The target is a DUF503 domain-containing protein from the Terrabacteria group: MVIGVCTLELSLPAATSLKDKRQVIKSLMARLRNEFNISVAEVGAQDQKQWAVVGVACVSSDRDYAHGLLSHVVNWVQHNRLDCDLADYQVQIM

The starting antibody Fv, with its heavy (H:) and light (L:) chains each numbered sequentially, is: VH: QVQLVQSGAEVKKPGASVKVSCKASGYNFGASYINWMRQAPGQGLEWMGWIEVQDDEPTYADKFQGRVTFTLDTSISTAYMELSRLRSDDTAVYYCARSALYVIHPYLTYWGQGTLVTVSS VL: DVVMTQSPLSLPVTLGQPASISCRSSQSLVDSNGGSNLHWYLQKPGQSPQLLIYLALDRHSGVPDRFSGSGSGTDFTLKISRVEAEDVGVYYCMQSIQLPWTFGQGTKLEIK

Here is the predicted structure of the unmutated complex.
């Protein structure tokens, strides 16, 4: 059994309040849950208006499958979000 | 893009201090550690310690405890390493490097270009 | 401190041939979270180190797939399937299971 973890470091340069940021991040997480079989939550930078850290997790019997799934998540965020930017990410398989 | 830019080369006399800067860009500076390493000419790499940027919490390798200080200026996304009571065997290239804060296993990801510090004989 | 031992320390290789570098730790690098806390860096001539492989097995973004990592526990290997001229430099393993983080002595890869 392997656990895949992905950390998404997001920049929200257009957000002017924590309320604006929360709306963007909630929408992103809902879309990720709809597109992928994953668990997702905001895990850091909760008090920052223009930054967010979103954690994604999956479980699998196959390391390559877990890594591929999380790589697709990263790719999706890079190409399908216009209201935030992916500044960095980390994928760790355990 | 994640980038770390260090201050320029320094020449110092024994007994002096040096302060090296490391300016970060392209990521959330607060969601990281800044690590400091050094490399003496022709030698391997040595970890000197890190500072957790979010909480301004330095940790020093025992070898450098009492001689090194890590500080931050978060308003300009910059970390500093100051080494005091310099001696000739402190001649080395000094590197800063980023580790992510919100990960299960931190490691060195992006490195600065290095700063040569020469302590005159 | 965790002692990291690399072999060989000097590795002349013919272009296009495979290369293999060994790293051994004085204690297990697997923690309670199940990761192998071993990473590989390349320092090309005149440059700062760059990350190649993290957590023993995973390539950093942009690293060619001719680089692969293997091993667990105390014994780790970095392999290059076909050495290219741009692969010249010094390779370091590093452990991150406990502070202080420590590096192997380095393996100098050069084209013969």
């Amino acid at each position: 059994m392997v656990i895949g973890v992905c950390t998404l470091e997001l920049s929200l340069p257009a957000a002017t309040s924590l309320k604006d940021k929360r709306q963007v991040i909630k929408s992103l997480m809902a879309r990720l849950r709809n597109e992928f079989n994953i668990s997702v939550a905001e895990v850091g930078a909760q008090d920052q208006k223009q930054w967010a850290v979103v954690g994604v997790a999956c479980v699998s019997s196959d390391r390559d499958y877990a890594h591929g799934l999380l790589s697709h998540v990263v790719n999706w965020v890079q190409h399908n979000r216009l209201d935030c930017d992916l500044a960095d990410y980390q994928v760790q398989i355990m | 893009q994640v980038q770390l830019v260090q201050s320029g080369a320094e020449v110092k006399k024994p007994g002096a201090s040096v302060k090296v800067s490391c300016k970060a860009s392209g990521y959330n500076f607060g969601a990281s550690y800044i690590n400091w390493m050094r490399q003496a000419p022709g030698q391997g790499l040595e970890w000197m310690g890190w500072i957790e940027v979010q909480d301004d919490e330095p940790t020093y390798a025992d070898k450098f405890q009492g001689r090194v200080t890590f500080t931050l200026d978060t308003s300009i996304s910059t970390a500093y390493m100051e080494l005091s009571r310099l001696r000739s065997d402190d001649t080395a290239v000094y590197y800063c490097a980023r580790s992510a804060l919100y990960v299960i296993h931190p490691y060195l990801t992006y490195w600065g270009q290095g700063t040569l510090v020469t302590v005159s004989s | 401190d965790v002692v990291m031992t690399q072999s060989p320390l000097s590795l002349p290789v013919t272009l296009g041939q495979p290369a293999s570098i060994s790293c051994r730790s004085s204690q297990s690098l697997v923690d309670s979270n199940g990761g192998s806390n071993l990473h590989w860096y390349l320092q090309k001539p005149g440059q700062s180190p760059q990350l190649l492989i993290y957590l023993a097995l995973d390539r950093h973004s942009g690293v060619p797939d001719r680089f692969s990592g293997s091993g667990s526990g105390t014994d780790f290997t970095l392999k290059i399937s076909r050495v290219e001229a741009e692969d010249v430099g010094v390779y370091y393993c590093m452990q991150s299971i406990q502070l202080p983080w420590t590096f192997g002595q380095g393996t100098k890869l050069e084209i013969k």

All structures and outcomes here are computed, so statements about binding describe predicted interface quality, untested by experiment.

## Round 1: H:Y27->N

H:Y27, in CDR-H1, only grazes target E9 and W51. Can a small, polar asparagine stand in for a ring that makes so little contact?

Result: The modelled interface deteriorates sharply, and the starting design remains the baseline. The variant has no reliable placement on the target. Such faint contacts do not explain the loss, though the ring may help hold CDR-H1 in shape.

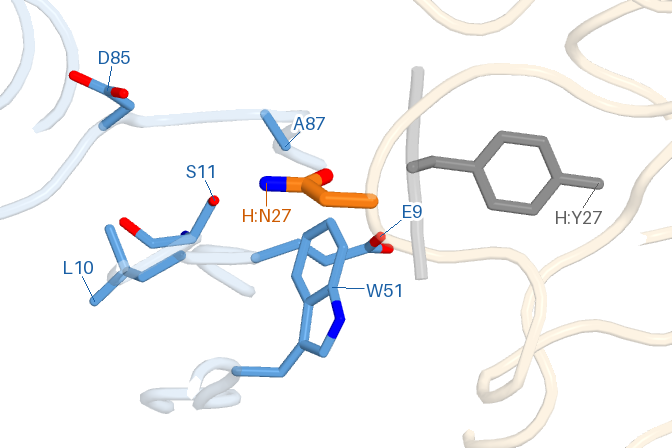
H:Y27->N laid onto the baseline pose near target E9 and W51, with the old side chain gray, the new one orange and target residues blue. The close-ups each come from a single predicted structure, whose polar contacts are dashed; only those that persist from model to model count as bonds in the text.

## Round 2: H:Y102->L + L:Y54->R + L:D58->G

H:Y102, in CDR-H3, makes a backbone hydrogen bond to target T7 and rests against G44 and V53. Framework residue L:Y54 lies against target V91 and hydrogen-bonds to its backbone, while L:D58, in CDR-L2, forms a salt bridge with target R63. What happens when all three change?

Result: Predicted binding is much weaker, and no dependable pose emerges. Losing two rings and a charge pair plausibly loosens both chains' hold, but the share of each substitution is unknown.

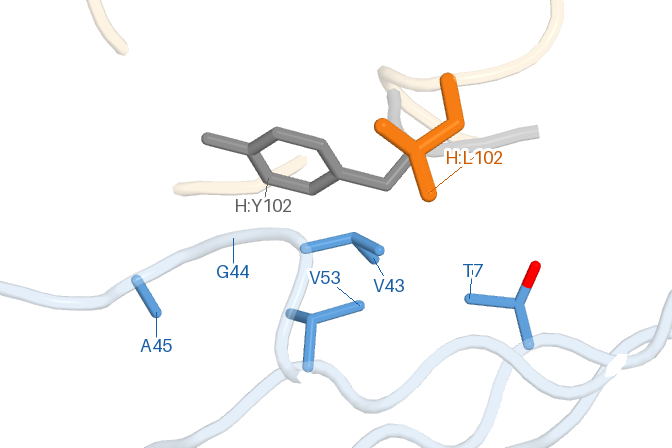
H:Y102->L laid onto the baseline pose beside target T7, G44 and V53.

## Round 3: H:Y102->W

Now H:Y102 changes alone and stays aromatic. How does tryptophan fare in the tyrosine's place against target T7, G44 and V53?

Result: The variant ranks far lower. The tryptophan contacts target T7, E9, V53, D88 and Y89 and hydrogen-bonds to E9, but the pose shifts. Although some contacts form elsewhere, H:I104 and H:H105 lose their backbone hydrogen bonds to target Q92, and H:I104 leaves target M94. The larger ring seems to win its contacts by pulling the rest of CDR-H3 out of register.

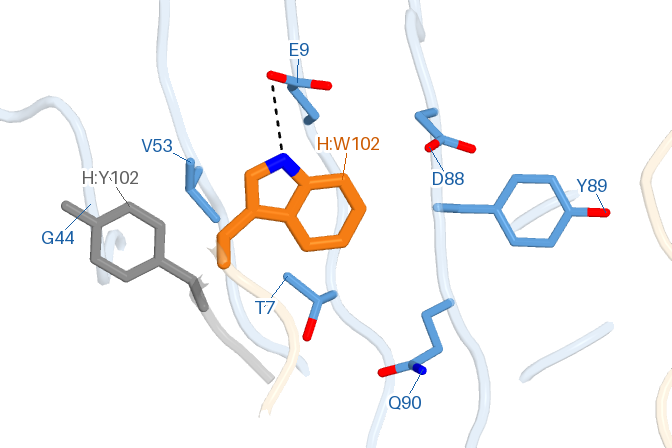
H:Y102->W among target T7, E9, V53, D88 and Y89.

## Round 4: H:N28->H + H:R98->L + L:D58->G

In CDR-H1, H:N28 hydrogen-bonds to target Q48 and leans on W51. H:R98, in CDR-H3, forms salt bridges with target E9 and D88, and L:D58 pairs with target R63. What follows from exchanging the amide for histidine and both charges for neutral residues?

Result: The predicted effect is strongly negative, with no trustworthy model of the complex. Removing salt bridges from both chains is a likely cause, although the histidine's part cannot be separated out.

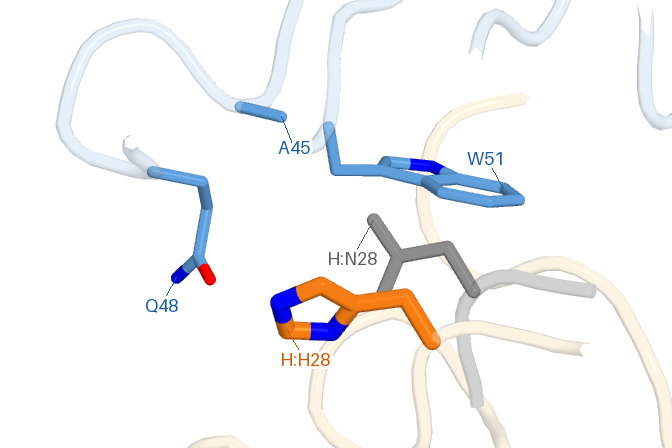
H:N28->H beside target A45, Q48 and W51.

## Round 5: H:H105->Y

H:H105, in CDR-H3, makes a backbone hydrogen bond to target Q92 and sits against M94. Does the choice of ring matter at a position that bonds through the backbone?

Result: The modelled interface improves, and H:H105->Y enters the baseline. The tyrosine keeps both interactions and also packs against target Q92. Its longer ring probably covers more of this strand without disturbing the backbone pairing.

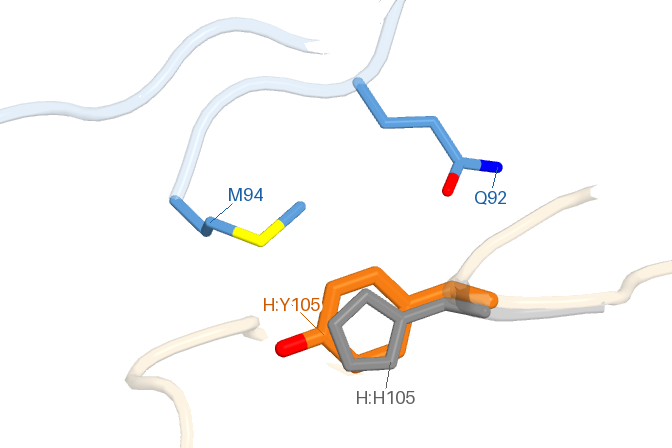
H:H105->Y next to target Q92 and M94.

## Round 6: L:L55->H

Target Q92 also contacts L:L55, in CDR-L2. What does a histidine do in place of this leucine?

Result: The substitution is predicted to be very harmful, and the antibody can no longer be placed with confidence. A flat, polar ring may fit poorly in a space suited to a branched hydrocarbon, but there are no reliable contacts to confirm this.

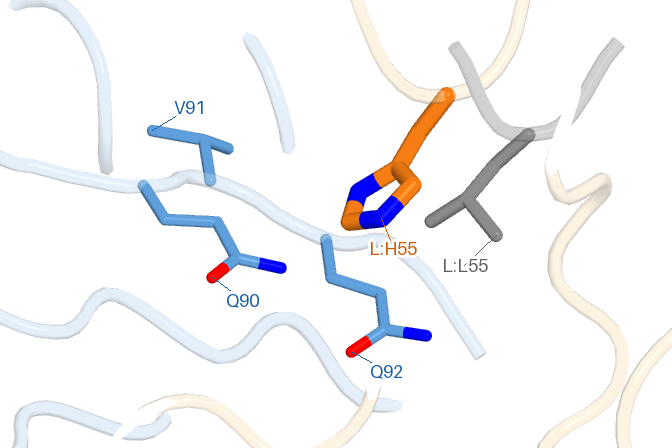
L:L55->H near target Q90, V91 and Q92.

## Round 7: H:I104->L + H:Y110->F + L:Y54->N

In CDR-H3, H:I104 nestles against target V5 and M94 and makes a backbone hydrogen bond to Q92, while H:Y110 just brushes target D88. L:Y54 holds target V91 through packing and a hydrogen bond. How do two conservative substitutions and a ring-to-amide exchange add up?

Result: The combination ranks far below the baseline and yields no convincing pose. Asparagine may be too short to reach target V91, but the reshaped H:104 side chain or the missing H:110 hydroxyl could matter too.

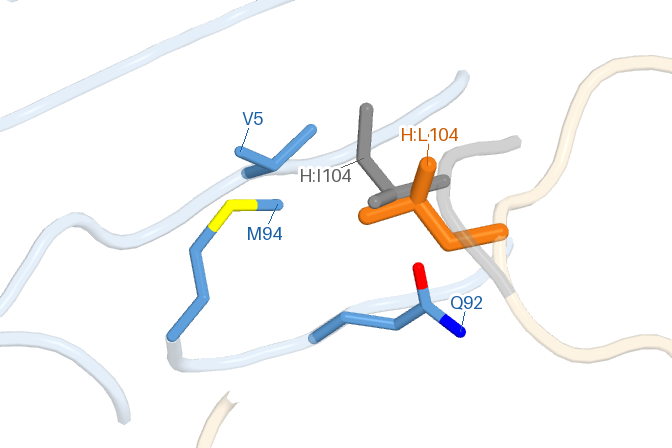
H:I104->L with target V5, Q92 and M94.

## Round 8: L:D58->T

So far L:D58 has changed only in company. Its salt-bridge partner, R63, lies on a target helix. What is the effect of a neutral threonine here, with nothing else altered?

Result: Predicted binding is far weaker. The threonine only skims target R63, H67 and V91, and H:A100 loses contact with target Q90. The salt bridge is gone, which suggests that this spot calls for a negative charge and that polarity alone is not enough.

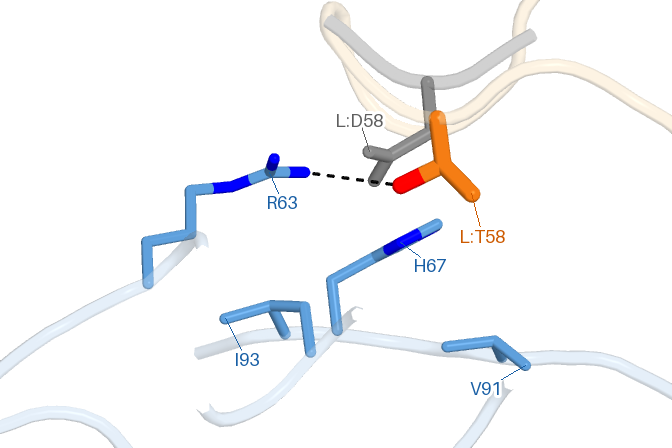
L:D58->T facing target R63, H67 and V91.

## Round 9: H:V103->Y

H:V103 is a compact CDR-H3 residue that rests on target Q90. What happens when it grows into a tyrosine?

Result: The modelled interface deteriorates badly. The tyrosine reaches target T7, E9, Y89 and Q90, with hydrogen bonds to E9, D88 and the backbone of Y89. However, the backbone hydrogen bonds from H:Y102 to target T7 and from H:I104 to target Q92 disappear. As in round 3, new side-chain contacts appear to be poor compensation for unseating the loop.

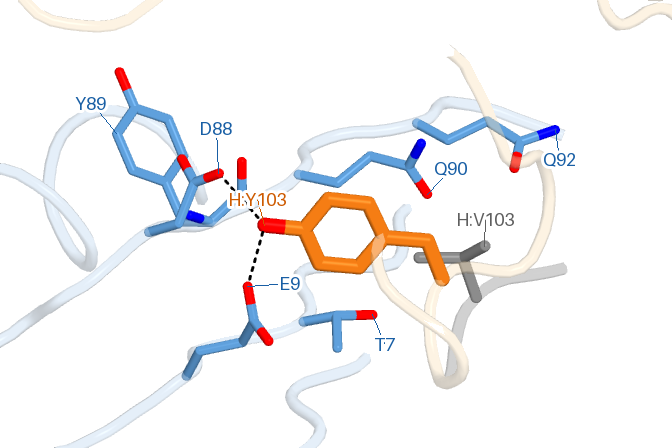
H:V103->Y among target T7, E9, D88, Y89 and Q90.

## Round 10: L:L55->N

Return to L:L55 and its contact with target Q92. Asparagine is close to leucine in shape, and one amide can hydrogen-bond to another. Does it suit this position?

Result: The predicted effect is large and negative. The asparagine hardly meets target Q92, and H:Y105 stops packing there as well, although L:N33 gains a contact with target M94. Together with the histidine variant, this points to a need for leucine's nonpolar surface, even opposite a polar residue.

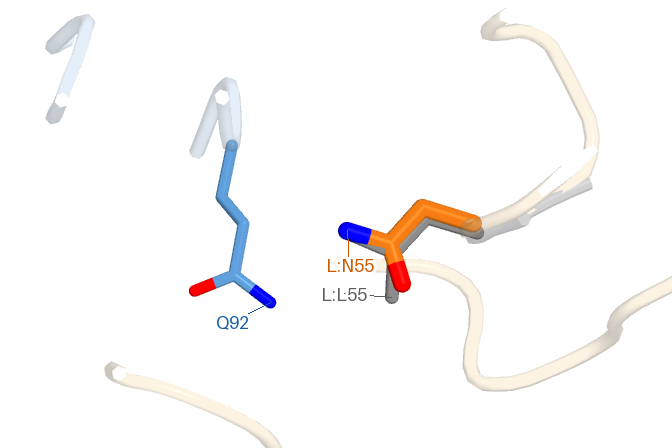
L:L55->N beside target Q92.

## Round 11: H:Y107->N

H:Y107, in CDR-H3, makes only glancing contact with target Q92. How much changes if it shrinks to asparagine?

Result: The design ranks much lower. The asparagine lightly touches target Q90, and H:Y105 gains packing and a backbone hydrogen bond there. Meanwhile H:Y102 and H:I104 lose their backbone hydrogen bonds to target T7 and Q92. The H:Y107 ring may therefore brace the loop, a role that its direct contact would not reveal.

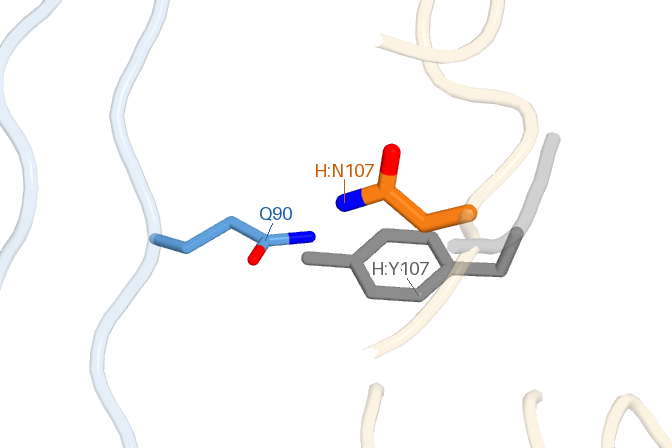
H:Y107->N near target Q90, with the old binder laid onto the new pose.

## Round 12: L:S61->A

L:S61, in CDR-L2, lies just within reach of target Y89. Alanine removes its hydroxyl. Does the interface notice?

Result: The substitution is predicted to be harmless, ranking about level with the baseline, and it is not carried forward. Alanine keeps the same faint contact with target Y89, so the hydroxyl probably contributes little.

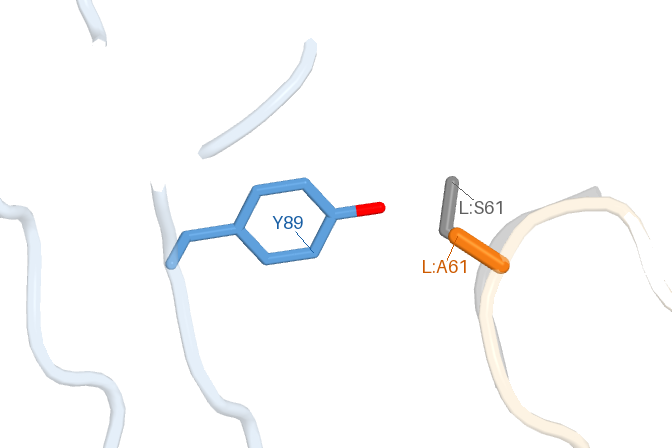
L:S61->A next to target Y89.

## Round 13: H:Y27->F

In the current baseline, H:Y27 only brushes target W51. What if the ring stays and just its hydroxyl goes?

Result: Predicted binding is stronger, and H:Y27->F joins H:H105->Y in the baseline. Contact with target W51 remains slight, and the differences appear elsewhere. H:Y110 now packs against target D88 and hydrogen-bonds to it, and H:V103 reaches target T7, while H:A100 leaves target Q90. The local contacts do not explain the gain, which may come from a subtle resettling of the heavy-chain loops.

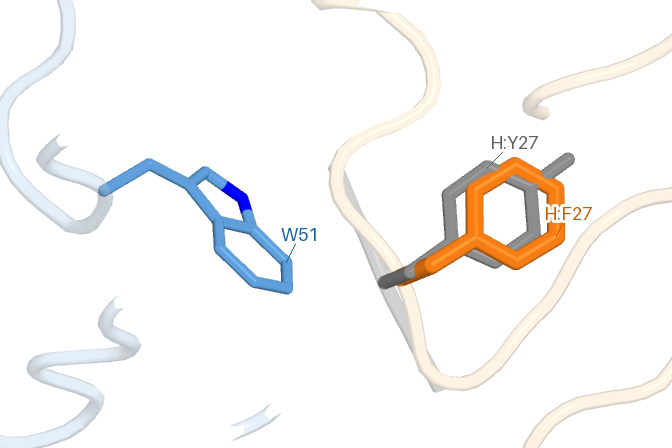
H:Y27->F beside target W51.

## Round 14: H:Y105->L

H:Y105 covers target Q92 and M94 and makes a backbone hydrogen bond to Q92. Can leucine, hydrophobic but not aromatic, do the same job?

Result: This variant ranks lower. Leucine retains the backbone bond and the contact with target M94 but no longer packs against Q92. That is the contact tyrosine adds in round 5, which supports the idea that covering target Q92 is useful.

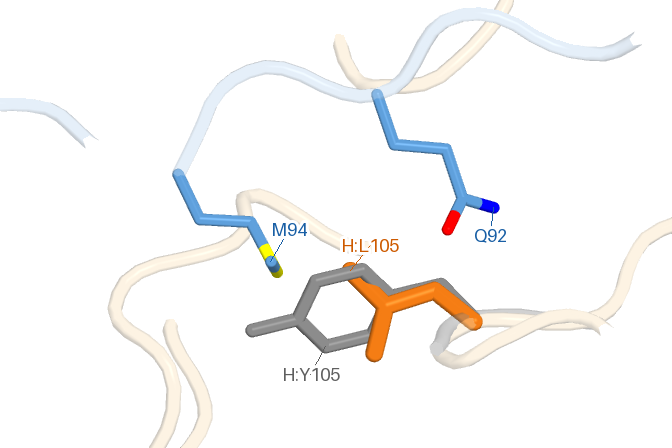
H:Y105->L with target Q92 and M94.

## Round 15: H:Y105->W

Now consider the opposite change in size. How does tryptophan compare with H:Y105 across target Q92 and M94?

Result: The modelled interface deteriorates, so tyrosine stays. Tryptophan preserves the backbone bond and both packing contacts and extends to target I93. Elsewhere, L:N33 meets target M94 and H:V103 loses target T7. The contacts give no clear explanation, though the extra bulk may nudge the loop away from its preferred fit.

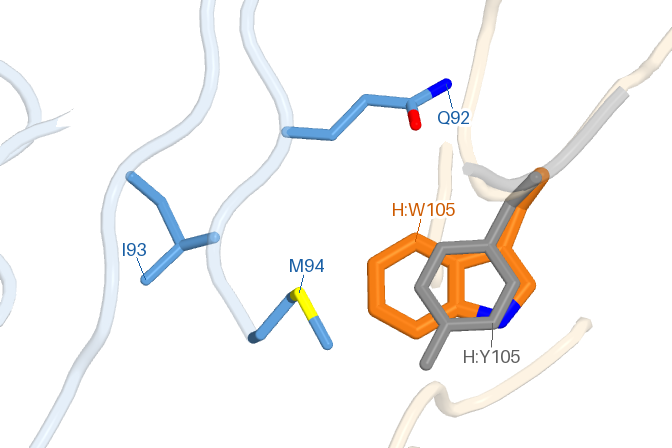
H:Y105->W alongside target Q92, I93 and M94.

## Round 16: H:I104->H

H:I104 spans target V5 and M94 and forms a backbone hydrogen bond with Q92. What does histidine make of this setting?

Result: The predicted effect is negative. Histidine holds on to the backbone bond and to target M94, but contact with V5 is lost. These two nonpolar target residues probably favor a branched aliphatic partner over a polar ring.

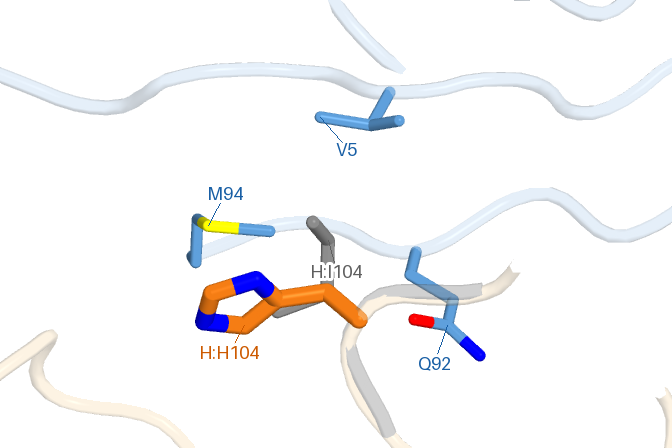
H:I104->H near target V5, Q92 and M94.

## Round 17: H:G26->D + H:I104->R + L:D58->N

H:G26, in CDR-H1, scarcely contacts target A87. H:I104 sits on target V5 and M94 and bonds to Q92, and L:D58 pairs with target R63. What comes of adding two charges and removing another?

Result: Predicted binding is much weaker, and no credible pose remains. Arginine on a nonpolar patch and a missing salt bridge are both plausible causes, in line with rounds 16 and 8. The aspartate at H:26 is not tested alone, so its effect is unknown.

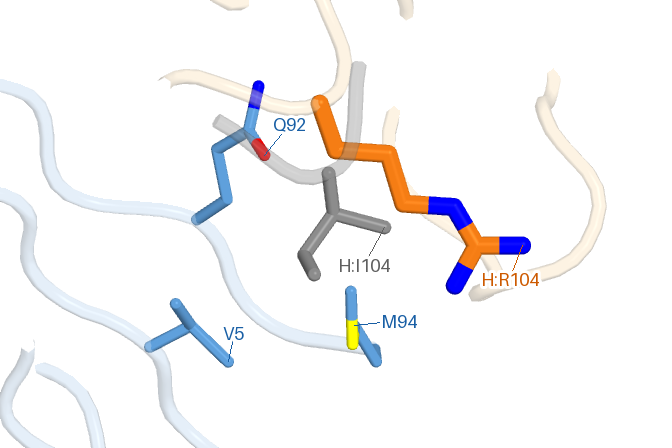
H:I104->R beside target V5, Q92 and M94.

## Round 18: H:F27->Y + H:N28->F + L:H60->Q

H:F27 grazes target W51, and H:N28 rests on W51 while hydrogen-bonding to target Q48. L:H60, in CDR-L2, has no consistent contact with the target. What happens when the H:27 hydroxyl returns, H:28 trades its amide for a ring, and L:60 becomes glutamine?

Result: The modelled interface improves, and all three substitutions enter the baseline. H:F28 lies against target A45, Q48 and W51, H:Y27 skims target E9 and W51, and L:Q60 still makes no lasting contact. H:V2 gains contact with target D88 and H:A100 with target Q90, while H:V103 leaves target T7. Broader packing at H:28 may outweigh its lost hydrogen bond, but no variant isolates it, so the credit belongs to the set.

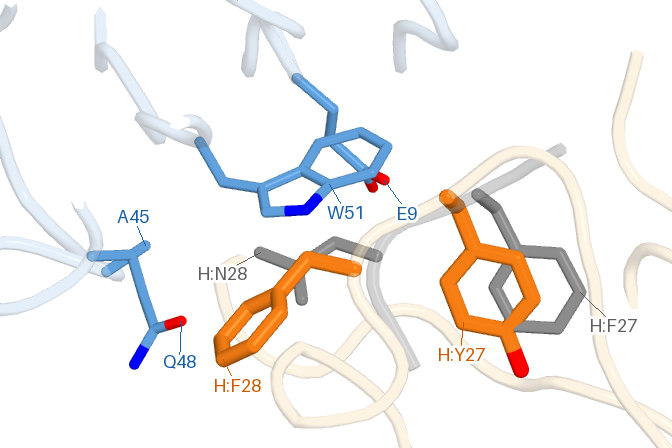
H:N28->F + H:F27->Y with target E9, A45, Q48 and W51.

## What this target wants

The best design overall carries H:N28->F + H:H105->Y + L:H60->Q relative to the start. It ranks far higher than the starting design and has a confidently predicted interface.

Its sequence is: VH: QVQLVQSGAEVKKPGASVKVSCKASGYFFGASYINWMRQAPGQGLEWMGWIEVQDDEPTYADKFQGRVTFTLDTSISTAYMELSRLRSDDTAVYYCARSALYVIYPYLTYWGQGTLVTVSS VL: DVVMTQSPLSLPVTLGQPASISCRSSQSLVDSNGGSNLHWYLQKPGQSPQLLIYLALDRQSGVPDRFSGSGSGTDFTLKISRVEAEDVGVYYCMQSIQLPWTFGQGTKLEIK

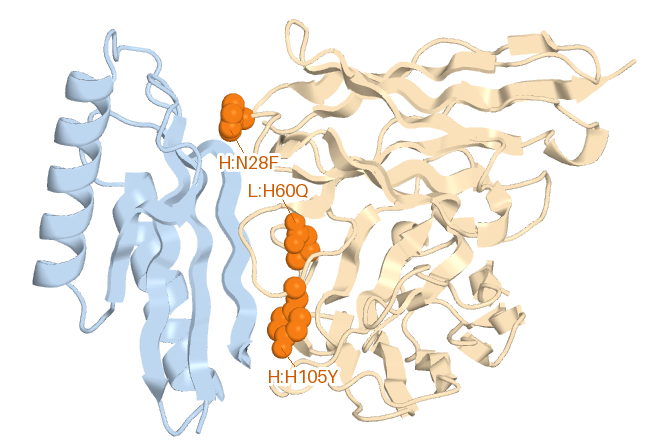
The whole final complex, with the target pale blue, the binder pale orange and the side chains that differ from the start as orange spheres.

The predictions favor a CDR-H3 seated on the target's strands by backbone hydrogen bonds, from H:Y102 to target T7 and from H:I104 and H:Y105 to target Q92. Among the side chains tried, they prefer tyrosine at H:102, compact valine at H:103, isoleucine at H:104 against target V5 and M94, and tyrosine at H:105 over target Q92 and M94. Nonpolar L:L55 completes the packing around target Q92.

Around this core, the favored design pairs L:D58 with target R63 and H:R98 with target E9 and D88, while L:Y54 hydrogen-bonds to target V91 and H:Y110 to target D88. Of these four binder residues, only L:D58 is tested alone. In CDR-H1, the predictions favor an aromatic ring at H:27 and accommodate another at H:28, beside target W51.

They argue against extra bulk at H:102, H:103 or H:105, polar replacements for H:I104 or L:L55, and loss of the charge at L:58. They also warn against trimming H:Y27 or H:Y107 merely because these rings make little contact. On this target, added side-chain contacts do not pay in the predictions when they cost CDR-H3 its backbone hydrogen bonds.